# Reshaping a minibinder against a RelE/ParE family toxin

The surface covered by this 89-residue minibinder had two parts: a helical face, where leucines lay among charged side chains, and the edge of a neighboring strand. Both belonged to the target, a RelE/ParE family toxin from a type II toxin-antitoxin system.

Target sequence: MLRELLRLPRPVVERIQQTVESLSLDPRPPGAKKLTAREGYRVRVGNYRILYLVEDKSKLVRIYRLGDRKDVYR

Starting binder: DEEIERRAFERAVEEAARLAREILEENPDIKIPFFLLFSGGGGAAEPIVYLLEDLPPEERRRAIRLGRRLNRAFIRYYEENLEELRRAQ

Predicted complex (target, then binder):
């Protein structure tokens, strides 16, 4: 996941980093969608999606998938 | 090529981990929301983002500032190592 992120254009990486930072302040923002076929949430960054779990008791977000919208739900 | 990219990545992870340890020594128990440092092939290095919503505003700003420092440093380490390894070919 992280090595694949480094191959993206720098502006896209920066937007993803900003989105991840925002999740640390609000893990369920208005743009997040609760997934139905799998556990967790997704947020959008351009053509990319970030799929993550929120662990409220531990105060953590676990990002388990990052990818282009065409590939990320596979 | 992929081998040089992999080596640069591994070196950057080591350098960023050293910086993170230094920060934690100066700031015990701080929760830094860094995505880039905990992603890797080790199985135990899943991307974890600490929630900062319950921290006082000053602590949140400090944690965010330190996280941004680590993220920028990691990218810089990677680019510098990549350039160095490419020149050494």
């Amino acid at each position: 996941m992280l090595r694949e992120l480094l191959r993206l254009p720098r502006p896209v990486v920066e937007r993803i980093q900003q989105t991840v930072e925002s999740l640390s302040l609000d893990p369920r923002p208005p743009g997040a969608k609760k997934l139905t076929a799998r556990e967790g949430y997704r947020v959008r960054v351009g053509n990319y999606r970030i799929l993550y779990l929120v662990e409220d008791k531990s105060k953590l977000v676990r990002i388990y998938r990052l990818g282009d919208r065409k590939d990320v739900y596979r | 090529d992929e081998e040089i990219e992999r080596r640069a990545f591994e070196r950057a992870v080591e350098e960023a981990a050293r910086l993170a340890r230094e920060i934690l020594e100066e700031n015990p128990d701080i929760k830094i929301p860094f995505f880039l440092l905990f992603s890797g092939g080790g199985g135990a290095a899943e991307p974890i983002v600490y929630l900062l919503e319950d921290l006082p505003p000053e602590e949140r700003r400090r944690a965010i500032r330190l996280g941004r420092r680590l993220n920028r440093a990691f990218i810089r380490y990677y680019e510098e190592n990549l350039e160095e390894l490419r020149r050494a070919q």

The binder's two helices rested against the target's helical face, while binder P47, V49 and L51 made backbone hydrogen bonds along the strand, to target I63, V61 and K59. All structures and binding effects described here were computed, not measured.

## Design 1: Y50P

Carrying Y50P, the binder was predicted to bind better than the starting design. Tyrosine, in the binder's short strand, had leaned on target L60, which proline only grazed. Nearby, binder E46 gained contact with target R62 and Y64, and binder I48 with R62, although binder F35 and V49 lost some packing. Proline restricts the backbone and may have settled its neighbors against the target. The swap was kept.

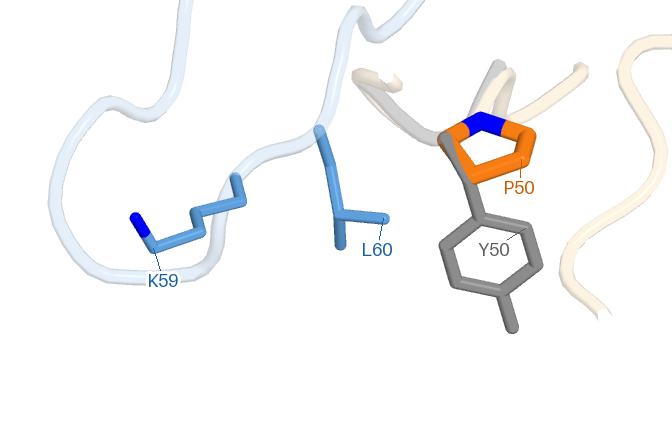
Y50P is shown beside target K59 and L60, with the old side chain gray, the new one orange and target residues blue. In every panel, a dashed line is a polar contact in that particular model; the text follows the consensus of the predictions, so the two can differ.

## Design 2: R6A + L52Y + F74I + Y78N

When R6A + L52Y + F74I + Y78N was made, predicted binding went down from the best design so far. In the binder's second helix, I74 lost the hold that phenylalanine had on target L6, though N78 still reached it. Binder A6 scarcely met target R3, and Y52 kept leucine's partners. Stripping aromatic rings from around an oily leucine may have hurt, but no swap was isolated here.

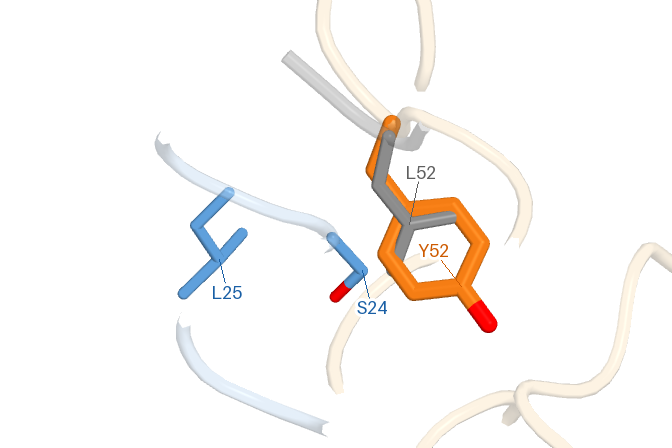
L52Y is shown with target S24 and L25.

## Design 3: L36F + P47F + P50Y + Y77R

Once the binder took on L36F + P47F + P50Y + Y77R, the computed result was a loss of binding. Binder loop residue 36 let go of target L2, while F47 preserved proline's contacts with target M1 and I63. Binder position 77 remained off the interface. Undoing the helpful Y50P was one plausible cause among several.

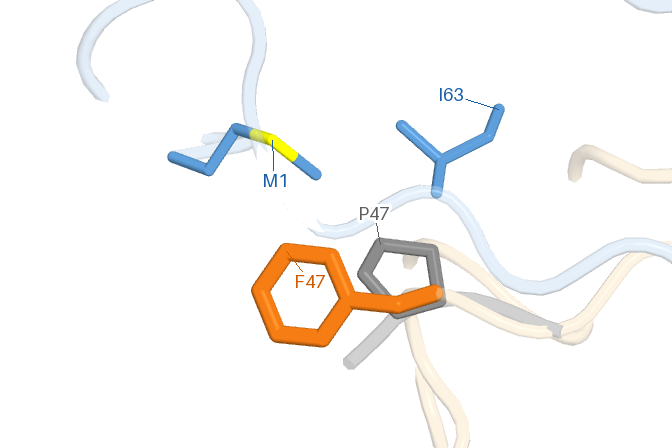
P47F appears beside target M1 and I63.

## Design 4: L51T

L51T yielded a binder expected to grip the target less firmly than the best design so far. Just past the binder's strand, leucine had nestled among target S24, P27, K59, L60 and V61. Threonine added a hydrogen bond to the K59 backbone but no longer reached S24 or V61. The polar bond apparently could not repay the lost nonpolar bulk.

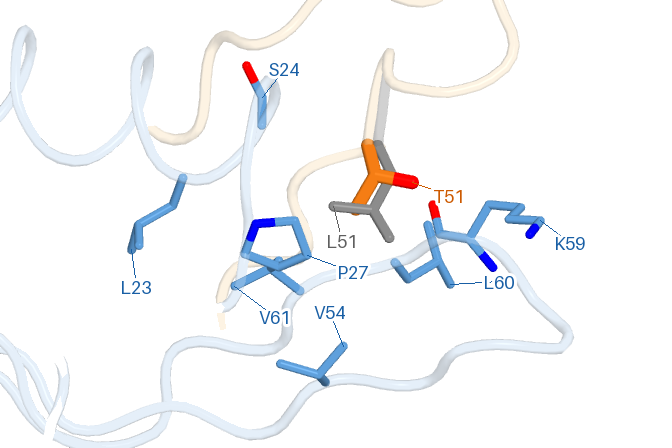
L51T sits among target S24, P27, K59, L60 and V61.

## Design 5: L36I + P47F + L52F + N71H

With L36I + P47F + L52F + N71H, modelled binding came out far weaker than for the best design so far. Binder F47 spread onto target L2 and L5, and binder H71 onto target V13 and E14. However, binder I36 left target L2, and the salt bridge from binder E5 to target R7 disappeared. The bulkier residues may have shifted the fit, though the contacts did not explain so large a drop.

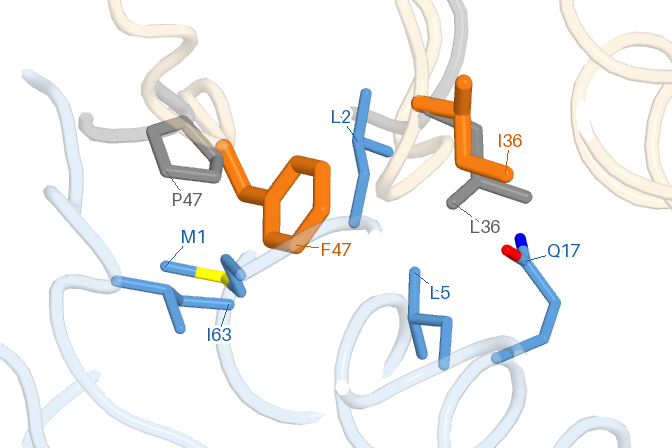
P47F and L36I are drawn with target M1, L2, L5 and I63.

## Design 6: P33L

Carrying P33L, the binder was greatly impaired in predicted binding. This loop proline had only brushed target S24, yet without it the binder could not be placed reliably on the target. Its value may have lain in holding the loop's shape, which the more flexible leucine would do poorly.

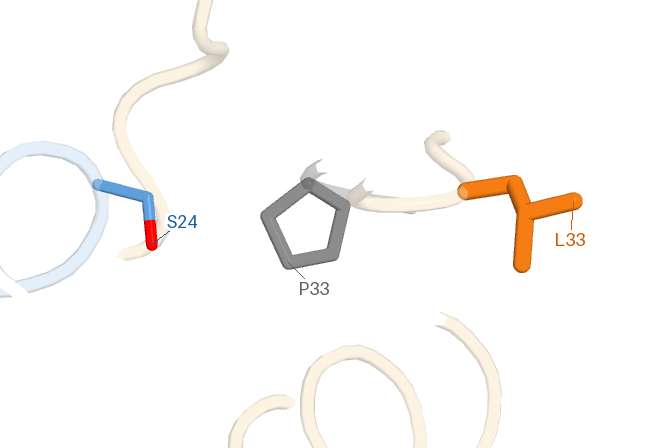
P33L is overlaid on the earlier design's pose near target S24.

## Design 7: R6Q + L52F + R60E + F74L

When R6Q + L52F + R60E + F74L was made, predicted binding fell sharply. Binder R6 had touched target R3, binder L52 and R60 had shared target L25, and binder F74 had covered target L6. No dependable complex emerged, so any benefit from easing the repulsion between R6 and R3 could not be separated from the other effects.

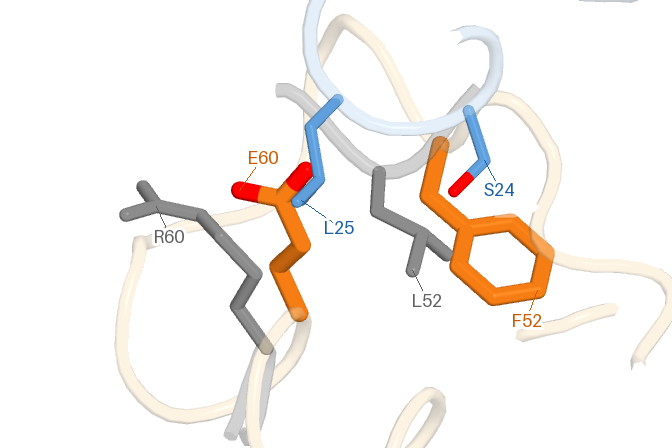
L52F and R60E are laid onto the earlier pose beside target S24 and L25.

## Design 8: R6K + I48V + L52K + E79K

Once the binder took on R6K + I48V + L52K + E79K, the computed result was a large loss of binding. The new contacts were uncertain, but the old ones suggested reasons. E79K put a positive charge where glutamate had paired with the positive target R10, and L52K put another beside the nonpolar target L25. I48V shortened a side chain that had lain against target L60 and R62.

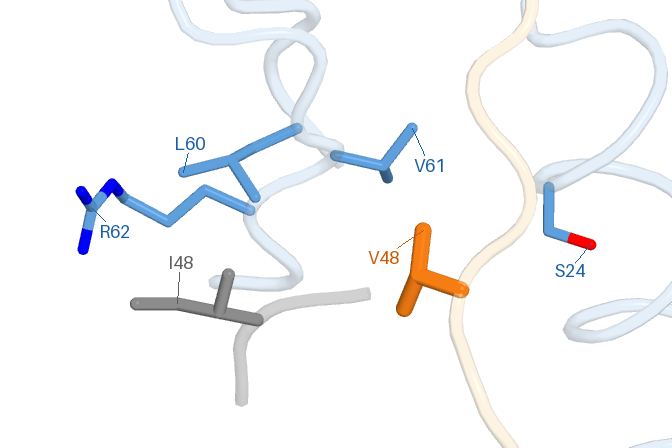
I48V is superimposed on the earlier pose with target L60, V61 and R62.

## Design 9: R68D

R68D yielded a binder expected to grip far less firmly than the best design so far. The arginine, on the binder's second helix, had lain against target E21 and formed a salt bridge with it. Aspartate is shorter and negative, so it probably turned attraction into repulsion, although no trustworthy structure was available to show this.

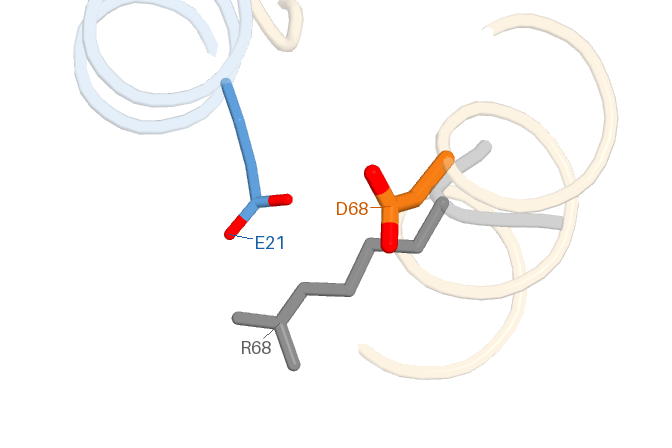
R68D is placed on the earlier pose opposite target E21.

## Design 10: R60G

With R60G, modelled binding came out much weaker than for the best design so far. Binder R60 had rested on target L25, a contact that arginine's long hydrocarbon stem can suit. Glycine removed the side chain and may also have loosened the second helix. Where this variant sat on the target remained unclear.

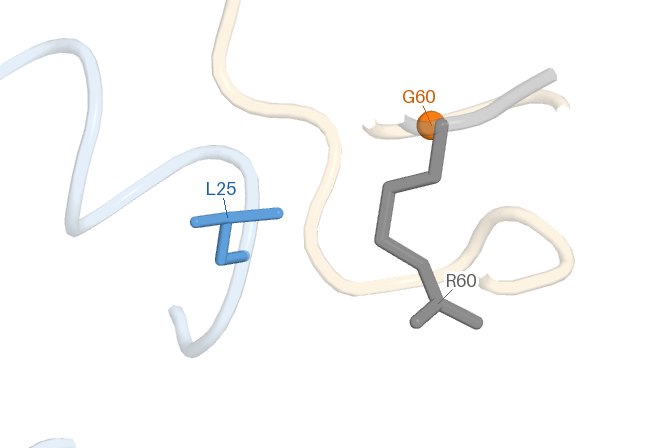
R60G is overlaid on the earlier pose next to target L25.

## Design 11: L52Y

Carrying L52Y alone, the binder was predicted to bind less well than the best design so far. The loop tyrosine kept leucine's backbone hydrogen bond to target S24 and its packing against S24 and L25. Binder I48 lost target R62, while binder F35 and V49 gained contacts. These mixed changes did not clearly explain the decline.

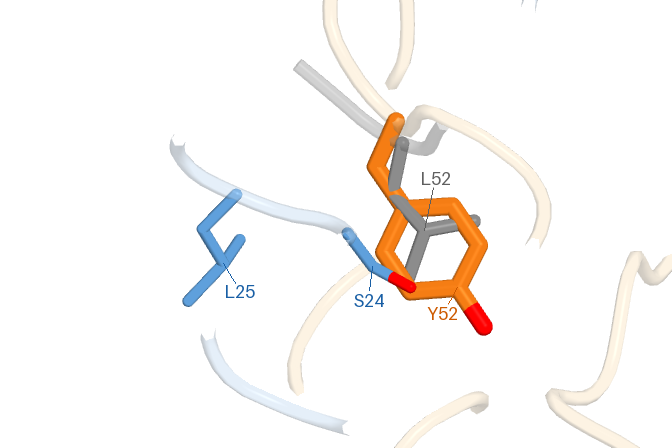
L52Y is drawn against target S24 and L25.

## Design 12: I4L + L36Q + I64L + E79D

When I4L + L36Q + I64L + E79D was made, predicted binding went up. On the binder's second helix, L64 still lay against target E21 and L25, and D79 retained the salt bridge to target R10. Binder Q36 only skimmed target L2, and binder position 4 stayed outside the interface. The contacts offered no clear reason for the gain, and all four swaps were carried forward with Y50P.

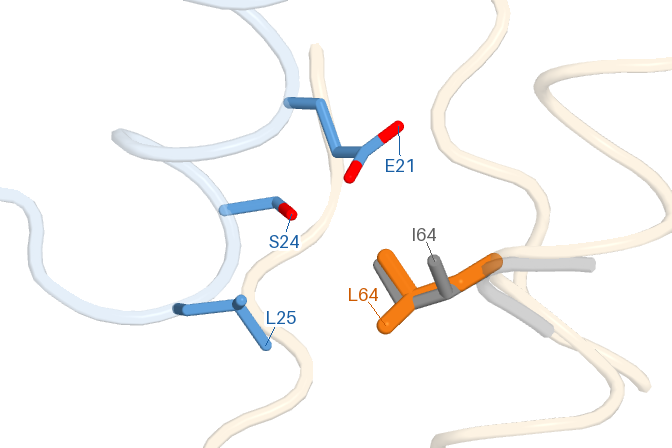
I64L is shown with target E21, S24 and L25.

## Design 13: L51T

Once this updated binder took on L51T, the computed result was again a loss of binding. Threonine made its extra hydrogen bond to the backbone of target K59 but gave up target S24, P27 and V61. Elsewhere, binder E46 gained a salt bridge to target R62 as binder E53 lost one to K59. The site again seemed underfilled.

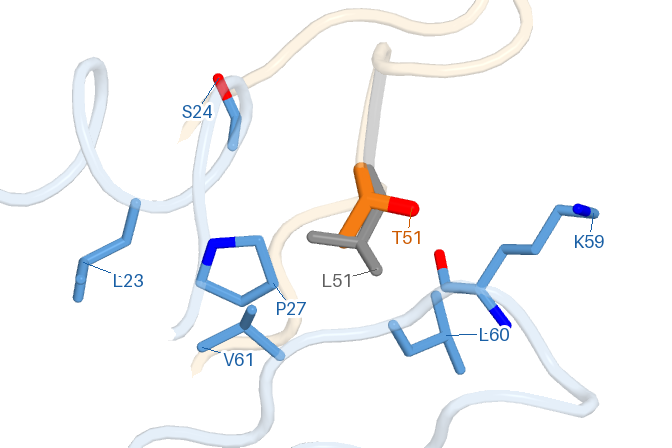
L51T appears with target S24, P27, K59, L60 and V61.

## Design 14: I23L + L37N + I48Q + I75L

I23L + L37N + I48Q + I75L yielded a binder expected to grip more firmly than the best design so far. Binder I75 had touched target R10; leucine, which branches farther from the backbone, also reached target V13 and Q17. Binder N71 gained a hydrogen bond to Q17, and binder Q48 kept target R62 while releasing L60. Binder positions 23 and 37 made no lasting contact. A closer fit between helices may have helped, but the credit belonged to the group, which was kept whole.

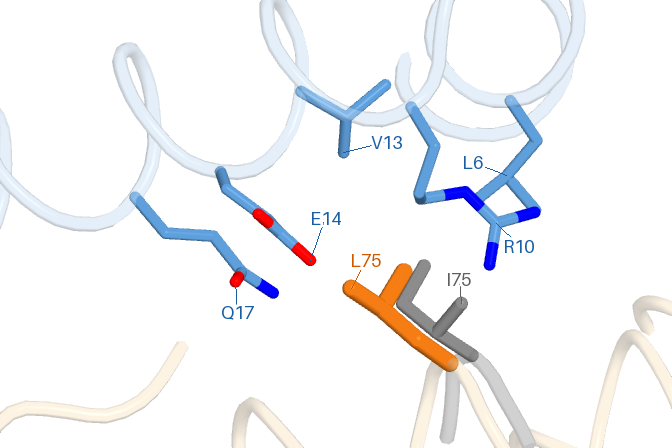
I75L faces target L6, R10, V13, E14 and Q17.

## Design 15: E5R + L51F + R68Y + L75K

With E5R + L51F + R68Y + L75K, modelled binding came out far weaker than for the best design so far. The swaps removed the charges that had paired with target R7 and E21, put positive residues near target R7 and R10, and enlarged binder residue 51. Mismatched charge was a likely contributor, though the complex was too uncertain to inspect.

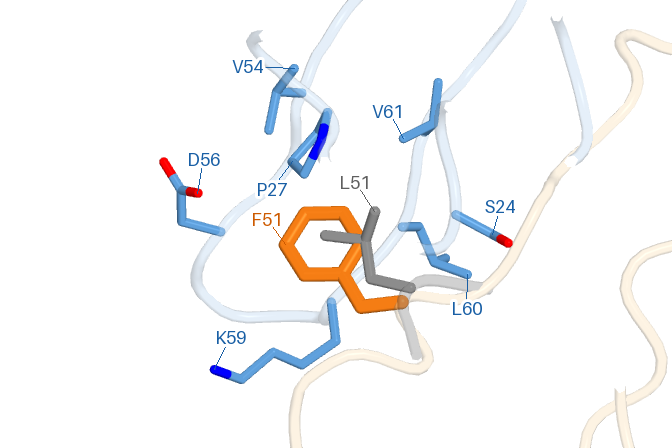
L51F is shown near target S24, P27, K59, L60 and V61.

## Design 16: F35Y + E46I + Q48E + Y78F

Carrying F35Y + E46I + Q48E + Y78F, the binder was impaired in predicted binding. The salt bridge to target R62 moved from binder position 46 to 48, and binder F78 stayed on target L6. In the binder's loop, Y35 traded target I63 for L5 and Q17. Its hydroxyl may have suited this largely oily patch poorly, but that swap was not tested alone.

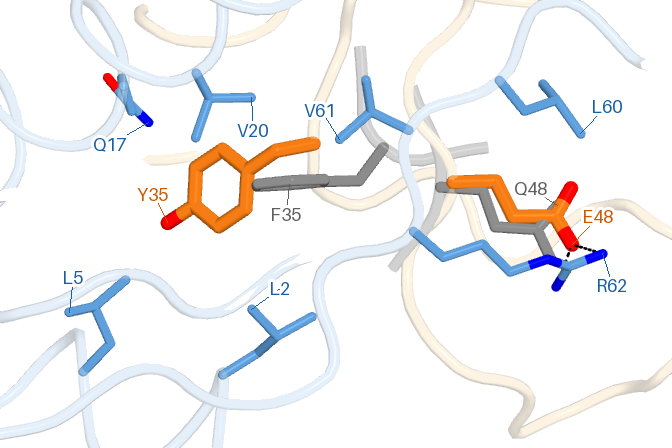
F35Y and Q48E are drawn with target L2, L5, Q17, V20 and R62.

## Design 17: L51T

When L51T was made in the best design so far, predicted binding dropped steeply. Leucine had still bridged target S24 and P27 and the strand from K59 to V61. With threonine, no reliable arrangement was found. Lost packing fitted the earlier results, but why the penalty was larger here was unclear.

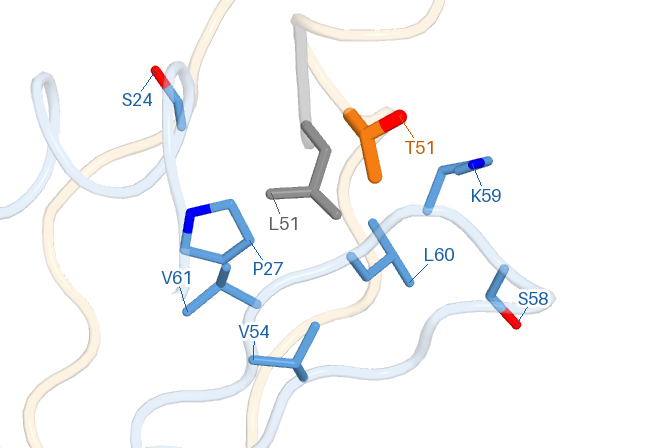
L51T is laid onto the earlier pose among target S24, P27, K59, L60 and V61.

## Design 18: F35A + L51F + N71F + E83A

Once the binder took on F35A + L51F + N71F + E83A, the computed result was a loss of binding. Binder A35 vacated the patch formed by target L2, V20 and I63. Binder F51 reached target V54 and D56 but left S24, and binder F71 gained packing while losing the hydrogen bond to target Q17. Binder position 83 remained out of contact. The new rings perhaps could not offset the one removed.

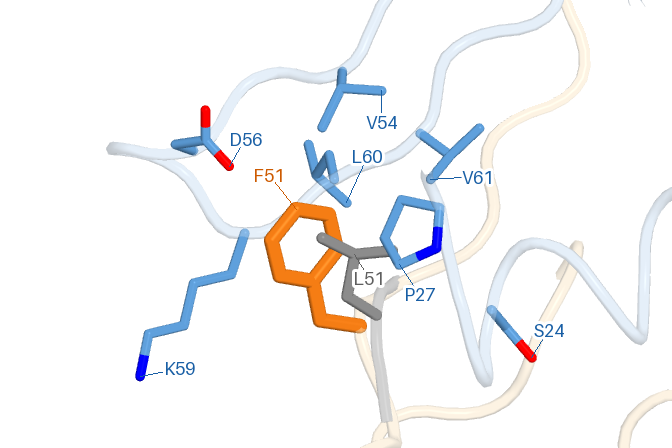
L51F sits beside target P27, V54, D56, K59, L60 and V61.

## What the predictions favored

The best design overall was design 14, predicted to bind far better than the start. It carried I4L + I23L + L36Q + L37N + I48Q + Y50P + I64L + I75L + E79D.

Final binder: DEELERRAFERAVEEAARLARELLEENPDIKIPFFQNFSGGGGAAEPQVPLLEDLPPEERRRALRLGRRLNRAFLRYYDENLEELRRAQ

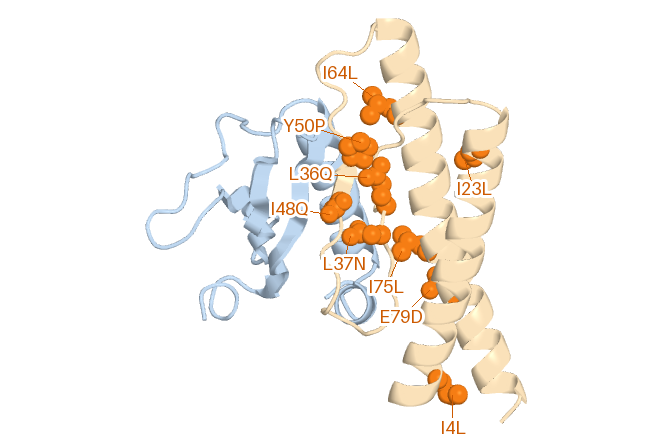
The final complex is shown with the target pale blue, the binder pale orange and side chains that differ from the start as orange spheres.

Along the target's strand, the predictions favored backbone pairing through binder P47, V49 and L51, with proline over tyrosine at 50 and leucine at 51 and 52. The best design also covered the target's oily patches with aromatic rings: binder F35 on target L2, V20 and I63, and binder F9, F74 and Y78 around target L6. Binder L64 and L75 added packing along the helical face. Support for these rings and helical leucines came only from contacts and grouped swaps.

Around that packing, the favored binder offered opposite charges: acids at 5, 46, 54 and 79 for target R7, R62, K59 and R10, and, best supported, arginine at 68 for target E21. The predictions argued against reversing such charges, against threonine at binder position 51 or tyrosine at 52, and against assuming that binder P33 and R60 were expendable because their contacts looked modest.